User: The target is a phage integrase SAM-like domain-containing protein from Parabacteroides, or possibly one domain of it. Where does the starting antibody Fv sit on it?

Target: MDEKDLVEGIREYISLLQKEGRYSSAKSYQDAMNSFIRYSGTDRIPYTYINKDTLRRYEAYLLEKGCMRNTVSTYIRRLRCIY

Starting Fv: VH: EVQLVQSGAEVKKPGASVKVSCKASGYTFTDYLMYWVRQAPGQGLEWIGEISSYDGETNFNEKFKSRATLTVDTSTSTAYLELSSLRSEDTAVYYCARFDSEGYWGQGTLVTVSS VL: DIQMTQSPSSLSASVGDRVTITCKASQNIDFFLAWFQQKPGKAPKGLIYSASSLASGVPSRFSGSGSGTDFTLTISSLQPEDFATYYCQQTGFGTITFGQGTKVEIK

Folding the sequences together gives this model.
């Protein structure tokens, strides 16, 4: 299937980082991906569903859950890098 | 091809514990979350929790949080659900699942709790 | 906690009928809603993800719509293999809740 979504894009980038030996960066993207999948409850997320409002709601969710601001900022940056 | 193969049916008495296994194959085990869901006879589906096979981090339905333990063994690509202090209402088919567009589910494990 | 309410709980229909099942969330869940099909003795099978995205290999007669609190699964022309129980699933916000199911029976 050539329909792409956010999680598929992140997994491809993680694979690239691992091939380049950039394991710390790969882990950072893995953590961000897992956090978003837990938020959404699915790993099928079309890029068309990701926008400024979606990310703002996700950020609010993370802060309400008690995530540290630095962690939230990192997760948002990783998601923005992919889409 | 992706497969999730679960351990066999269990019969337990109230107060006991049960441990259900789910062996994954056909994909990179550490790339996906593993979800656990149960279905009592003739009833709907109920989420128990999920675990990251990457780092072991878990998330639980509050109903099960005090009694459920989720673990993974990455060397065997196997996820485990342990449920303690069993009661008759815990009688159900227990499923492991990967929630993606393919919707891969294990075949189910019947756990019967009877006195 | 988020509650998911399906309507109807059961229905009878004939091959070729258009079938509509609704699912209501007790609070706004954006587009984080999935639909599953389950036949007796079998594990559920995914149909729709993210409210309206058709799962791989699922026939185009299945469609999903809605966002926020009101969601619909539509089968445009019911086939013999579509007689099953259908569940909606809230998937977002760190929890998962299922509707109680809708049994679609042959008339």
């Amino acid at each position: 299937m050539d329909e792409k979504d956010l999680v598929e894009g992140i997994r491809e980038y993680i694979s690239l980082l691992q091939k380049e030996g950039r394991y710390s960066s790969a882990k950072s993207y893995q953590d961000a991906m897992n956090s978003f999948i837990r938020y959404s409850g699915t790993d099928r997320i079309p890029y068309t569903y990701i926008n400024k409002d979606t990310l703002r709601r996700y950020e609010a969710y993370l802060l309400e859950k008690g995530c540290m601001r630095n962690t939230v900022s990192t997760y948002i940056r990783r998601l923005r890098c992919i889409y | 091809e992706v497969q999730l193969v679960q351990s066999g049916a269990e019969v337990k008495k109230p107060g006991a514990s049960v441990k259900v296994s789910c062996k994954a194959s056909g994909y990179t085990f550490t790339d996906y979350l593993m979800y656990w869901v149960r279905q009592a006879p003739g009833q709907g589906l109920e989420w128990i929790g999920e675990i990251s096979s990457y780092d072991g981090e878990t998330n639980f339905n509050e109903k099960f949080k005090s009694r459920a333990t989720l673990t993974v063994d990455t060397s065997t690509s196997t996820a485990y659900l342990e449920l303690s202090s069993l009661r008759s209402e815990d009688t159900a088919v227990y499923y492991c699942a990967r929630f993606d567009s393919e919707g891969y589910w294990g075949q189910g494990t019947l756990v019967t709790v009877s006195s | 906690d988020i509650q998911m309410t399906q309507s109807p709980s059961s229905l009878s229909a004939s091959v070729g009928d258009r079938v509509t099942i609704t699912c209501k969330a007790s609070q706004n869940i954006d587009f984080f809603l999935a639909w599953f099909q389950q036949k007796p003795g079998k594990a559920p099978k995914g149909l729709i993800y993210s409210a309206s995205s058709l799962a791989s290999g699922v026939p185009s007669r299945f469609s999903g719509s809605g966002s926020g609190t009101d969601f619909t699964l539509t089968i445009s022309s019911l086939q013999p293999e579509d007689f099953a129980t259908y569940y909606c699933q809230q998937t977002g916000f760190g929890t998962i809740t299922f509707g109680q199911g809708t049994k679609v029976e042959i008339k």

Model: Numbering each chain sequentially, the site centres on the target's Gly41 to Pro46 loop and nearby helical residues, including Asn34, Arg38, Tyr39, Tyr49 and Arg57. All structures and shifts in binding here are predictions, not measurements. Each mutant is compared with the template, the best design so far.

User: What does heavy-chain E57D do in CDR-H2?

Model: Computed binding stays about level, so the template stands. Although shorter, aspartate keeps both the salt bridge and the backbone hydrogen bond to target Arg38.

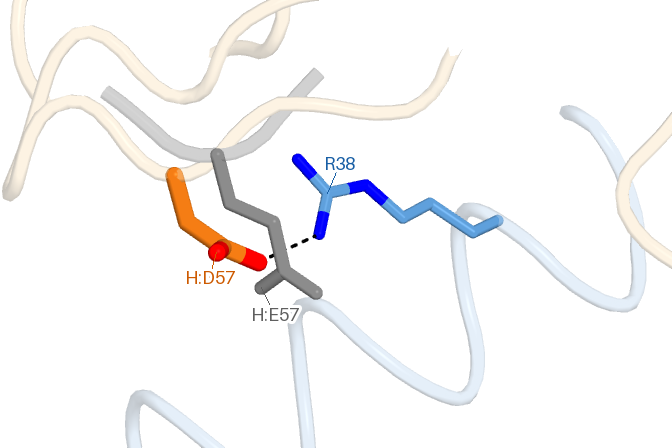
Heavy-chain E57D, with the old side chain in gray, the new one in orange and target Arg38 in blue. The close-ups each come from a single predicted structure, whose polar contacts are dashed; the description keeps to bonds found in a majority of the models.

User: And heavy-chain E57D together with D100S in CDR-H3?

Model: The prediction is roughly a tie, and neither is kept. Heavy-chain Asp57 still pairs with target Arg38. Ser100 removes a negative charge close to target Asp43 but also gives up packing there, effects that may cancel.

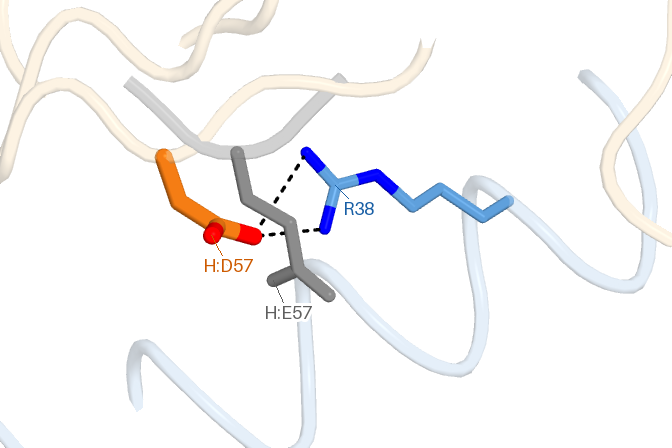
Heavy-chain E57D beside target Arg38.

User: What about light-chain L54T in CDR-L2?

Model: It is about as likely to bind, by the model, and is not adopted. Leucine only grazes target Arg44 and threonine makes no lasting contact, so little seems at stake.

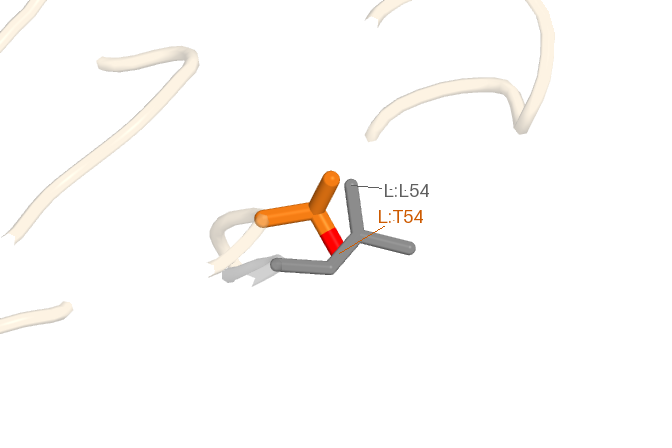
Light-chain L54T, with no target residue near enough to draw.

User: How do heavy-chain Y54I and light-chain F93T fare?

Model: They come out far behind in the prediction. In the template, CDR-H2 Tyr54 rests against target Lys27 and Gln30, and CDR-L3 Phe93 against target Tyr39. Losing either ring could matter, but the mutant cannot be placed reliably enough to tell.

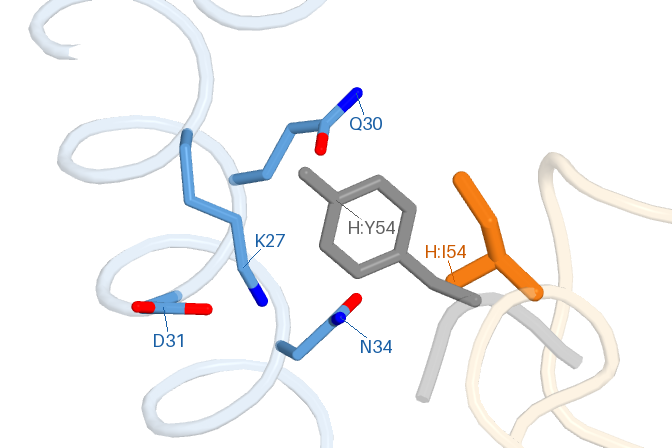
Heavy-chain Y54I near target Lys27, Gln30, Asp31 and Asn34.

User: What about heavy-chain L33F with light-chain T91H?

Model: Computed binding goes up, and this becomes the template. In CDR-H1, Phe33 keeps leucine's contacts with target Ile37 and Arg38 and also reaches Asn34 and Asp43. In CDR-L3, His91 retains a hydrogen bond to the target's Ser40 backbone and adds contacts with its Thr42 and Tyr49. The rings probably fill the interface more fully, though their contributions cannot be separated.

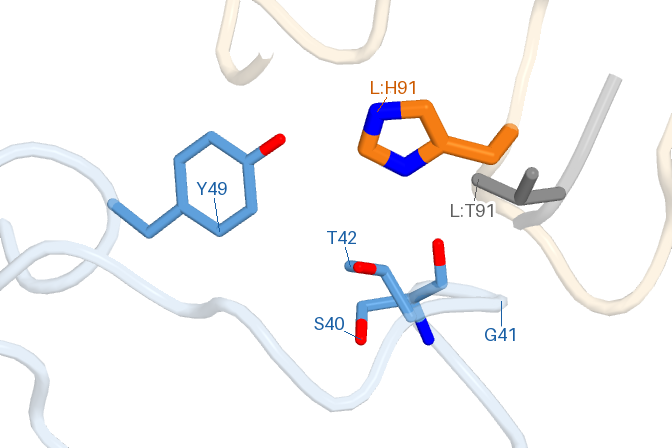
Light-chain T91H among target Ser40, Gly41, Thr42 and Tyr49.

User: And heavy-chain F33Y with N59Y?

Model: This mutant is much less likely to bind, by the model. Heavy-chain Phe33 lies against target Ile37 and Arg38, while Asn59 in CDR-H2 only brushes that arginine. Extra bulk at either position might crowd the helix, but there is no dependable structure to check.

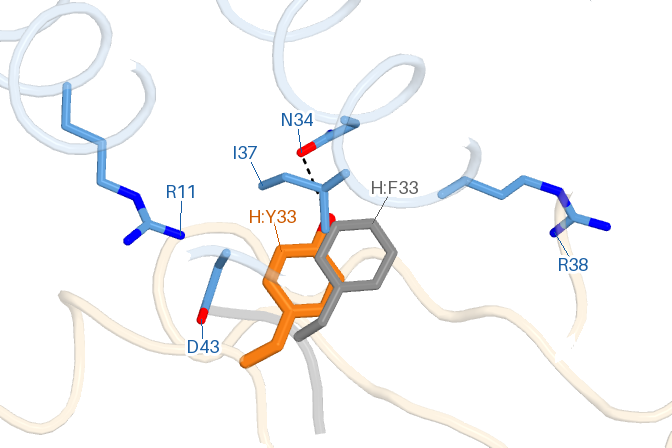
Heavy-chain F33Y near target Asn34, Ile37, Arg38 and Asp43.

User: What does heavy-chain F99K do in CDR-H3?

Model: It is predicted to strengthen binding greatly, and joins the template. Phenylalanine's backbone hydrogen bonds to target Thr42 and Asp43 give way to lysine packing against target Gly41. Meanwhile heavy-chain Ser52 gains a hydrogen bond to target Asn34, and heavy-chain Tyr54 bonds to target Lys27 and Asp31. The flexible lysine may let the Fv settle so that CDR-H2 fits better.

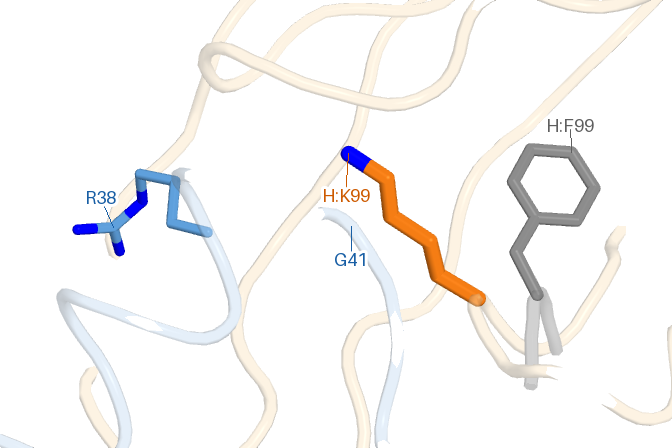
Heavy-chain F99K near target Arg38 and Gly41, with the old binder laid onto the new pose.

User: How about heavy-chain S52Y and Y54L in CDR-H2?

Model: Computed binding goes down. Tyr52 preserves serine's hydrogen bond to target Asn34 and adds packing, but Leu54 loses the bonds to target Lys27 and Asp31 and hardly reaches the helix. That loss plausibly outweighs the gain.

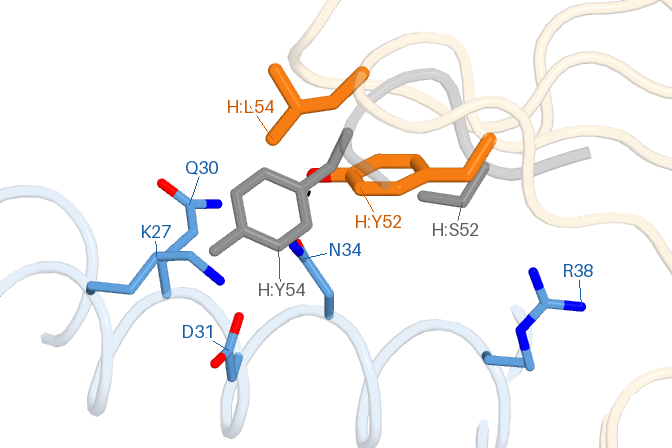
Heavy-chain S52Y and Y54L facing target Lys27, Gln30, Asp31, Asn34 and Arg38.

User: And light-chain D30G with F31I in CDR-L1?

Model: The pair comes out behind in the prediction. Glycine forfeits aspartate's salt bridge to target Arg57 and hydrogen bond to target Tyr49, while isoleucine still touches that tyrosine, as phenylalanine does. New contacts from light-chain Asn28 to target Arg57 apparently do not compensate.

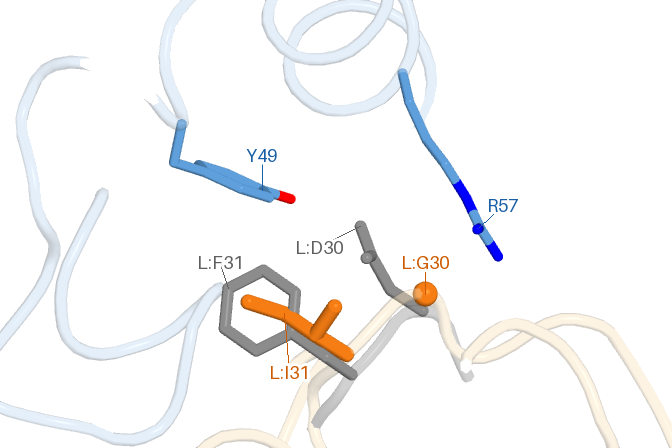
Light-chain D30G and F31I beside target Tyr49 and Arg57.

User: What happens with heavy-chain D100S and light-chain F32I?

Model: Computed binding goes down sharply, and the mutant's placement is uncertain. The template's heavy-chain Asp100 scarcely meets target Asp43, whereas Phe32 in CDR-L1 covers target Tyr39 and Ser40. Since an earlier mutant tolerates D100S, the missing ring is the likelier cause, though it is not tested alone.

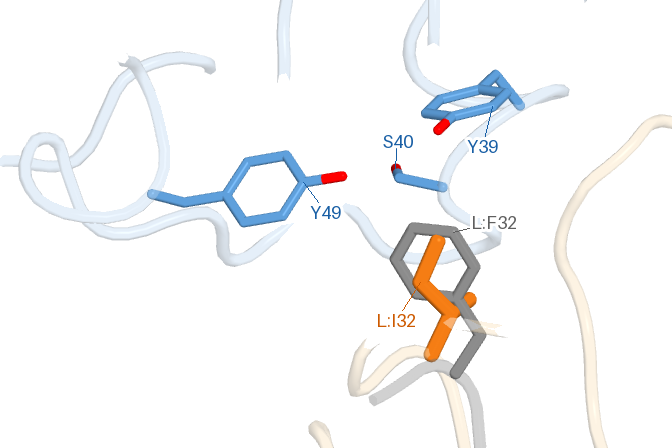
Light-chain F32I near target Tyr39, Ser40 and Tyr49.

User: What about heavy-chain K99Y?

Model: It is predicted to weaken binding greatly. Tyrosine touches target Gly41 as lysine does, yet heavy-chain Ser52 and Tyr54 lose the hydrogen bonds that arrive with F99K. Both aromatic residues at position 99 thus seem to hold CDR-H2 in a poorer fit.

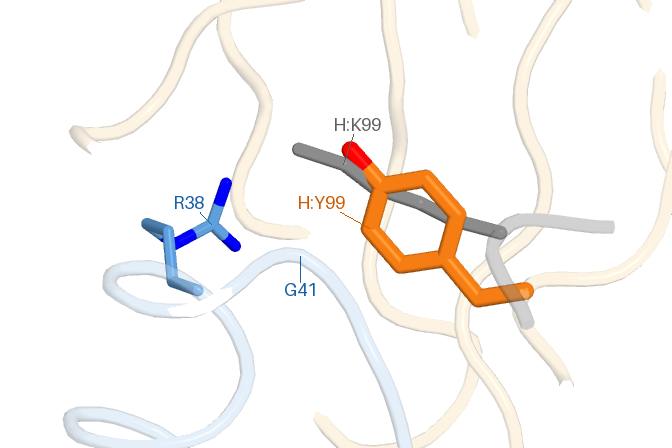
Heavy-chain K99Y beside target Arg38 and Gly41.

User: And light-chain D30L with F31P?

Model: This mutant comes out far behind in the prediction. Leu30 offers target Arg57 only a backbone hydrogen bond in place of the salt bridge and lets go of target Tyr49, which Pro31 still touches. Heavy-chain Ser52 and Tyr54 also lose hydrogen bonds, suggesting that the lost charge or the rigid proline shifts the whole Fv.

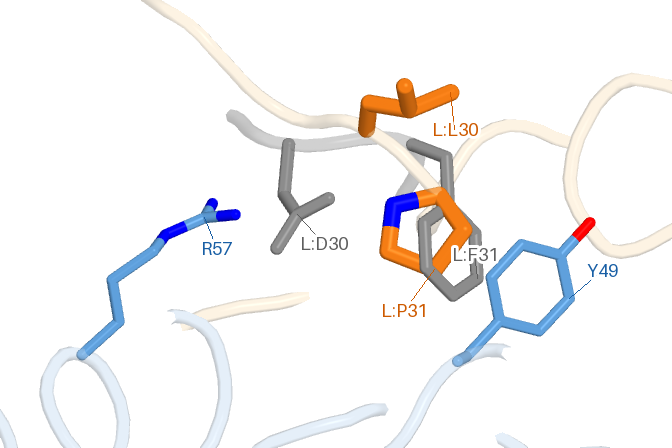
Light-chain D30L and F31P near target Tyr49 and Arg57.

User: What does heavy-chain Y54F do?

Model: It makes the Fv less likely to bind, by the model. The ring still lies against target Gln30 and Asn34, but the hydrogen bonds to target Lys27 and Asp31 vanish. Only the hydroxyl is removed, so its ability to both donate and accept hydrogen bonds appears valuable beside these charged residues.

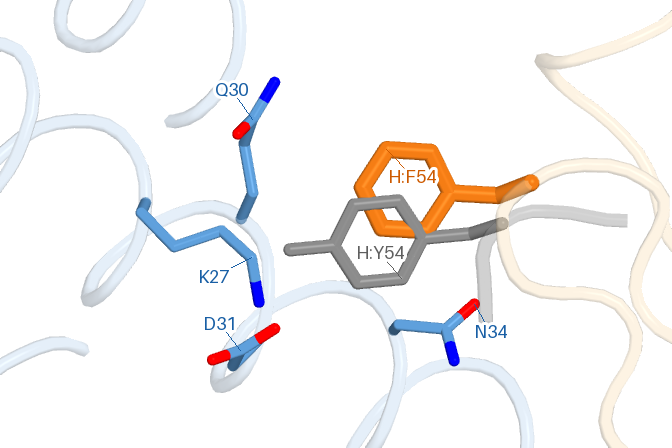
Heavy-chain Y54F facing target Lys27, Gln30, Asp31 and Asn34.

User: How do heavy-chain E57D and S101A fare together?

Model: They come out ahead in the prediction, and both enter the template. Asp57 keeps the salt bridge to target Arg38 and adds a backbone hydrogen bond, while heavy-chain Glu50 replaces Asp55 as another partner for that arginine. In CDR-H3, Ala101 loses serine's side-chain bond to target Asp43 but keeps the backbone bond and the packing against target Arg44. E57D alone is neutral in the starting Fv, so the contacts do not fully explain the gain.

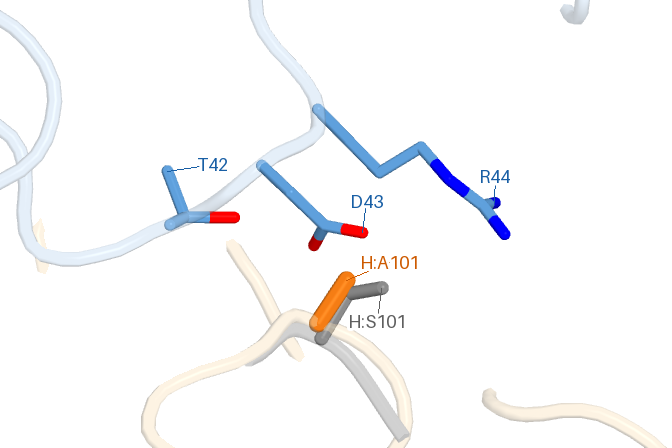
Heavy-chain S101A beside target Thr42, Asp43 and Arg44.

User: What about heavy-chain D100S with light-chain G92M?

Model: The mutant is more likely to bind, by the model, and becomes the template. Where glycine in CDR-L3 only skims the surface, methionine lays a hydrophobic side chain against target Tyr39. Heavy-chain position 100 still makes little contact, but no longer puts a negative charge near target Asp43. Either mutation may contribute.

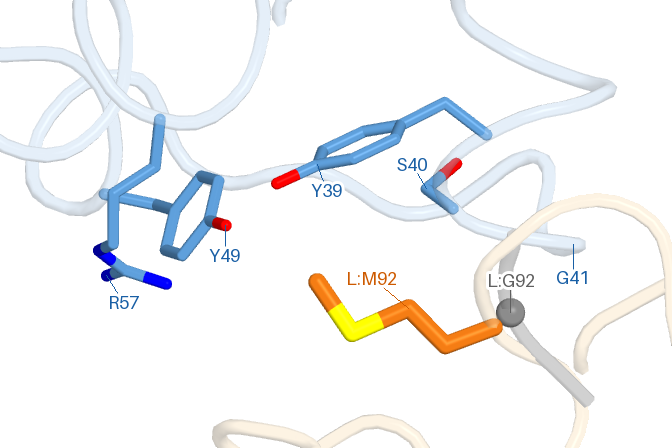
Light-chain G92M near target Tyr39, Ser40, Gly41, Tyr49 and Arg57.

User: And heavy-chain N59E with light-chain D30N?

Model: Computed binding goes down steeply. Heavy-chain Glu59 stays against target Arg38 and gains a salt bridge to target Lys65. Light-chain Asn30 still touches target Tyr49 but loses the hydrogen bond to it and the salt bridge to target Arg57. This fits a need for aspartate there, although every replacement so far comes with a second mutation.

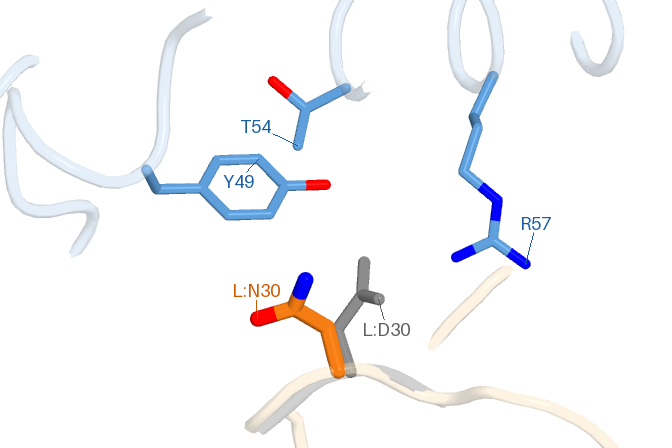
Light-chain D30N near target Tyr49, Thr54 and Arg57.

User: What do heavy-chain S100M and light-chain Y49F do?

Model: They are predicted to weaken binding. Methionine reaches further than serine, packing against target Ile37, Thr42 and Asp43, but heavy-chain Tyr32 and Ala101 lose contacts with that aspartate. In the light-chain framework, Phe49 stays against target Arg44 without tyrosine's hydrogen bond. The added packing may not repay these losses.

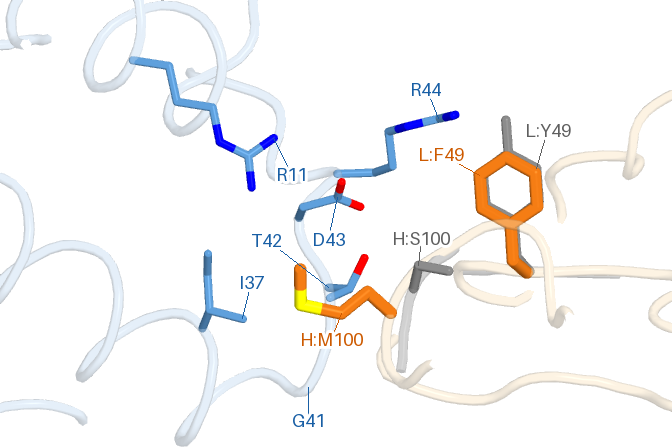
Heavy-chain S100M and light-chain Y49F around target Ile37, Gly41, Thr42, Asp43 and Arg44.

User: Which design is best overall?

Model: The one carrying heavy-chain L33F, E57D, F99K, D100S and S101A with light-chain T91H and G92M. It comes out far ahead of the starting Fv in the prediction, and its interface is modelled with confidence.

Final Fv: VH: EVQLVQSGAEVKKPGASVKVSCKASGYTFTDYFMYWVRQAPGQGLEWIGEISSYDGDTNFNEKFKSRATLTVDTSTSTAYLELSSLRSEDTAVYYCARKSAEGYWGQGTLVTVSS VL: DIQMTQSPSSLSASVGDRVTITCKASQNIDFFLAWFQQKPGKAPKGLIYSASSLASGVPSRFSGSGSGTDFTLTISSLQPEDFATYYCQQHMFGTITFGQGTKVEIK

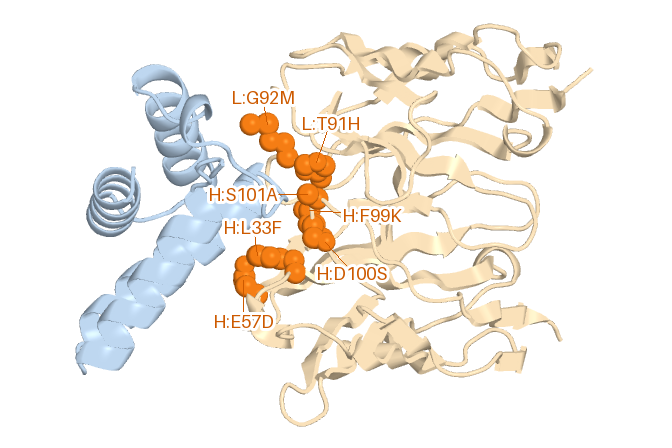
The final complex, with the target in pale blue, the binder in pale orange and side chains that differ from the start as orange spheres.

User: So what does this target want from a binder?

Model: The predictions most clearly favor lysine over an aromatic ring at heavy-chain 99, beside target Gly41, and tyrosine at heavy-chain 54, whose hydroxyl reaches target Lys27 and Asp31.

Paired mutations and modelled contacts suggest the rest. Acidic side chains suit the target's arginines: heavy-chain Glu50 and Asp57 for Arg38, heavy-chain Asp31 for Arg11, and light-chain Asp30 for Arg57. Heavy-chain Phe33 and light-chain Phe32, His91, Met92 and Phe93 supply rings and hydrophobic bulk around target Ile37 to Thr42. Small, uncharged residues at heavy-chain 100 and 101 fit beside target Asp43.

The predictions argue against removing the charge at light-chain 30, trading rings at heavy-chain 54 or light-chain 31, 32 and 93 for smaller side chains, and putting tyrosines at both heavy-chain 33 and 59. They also disfavor extra bulk at heavy-chain 100 combined with loss of the light-chain Tyr49 hydroxyl.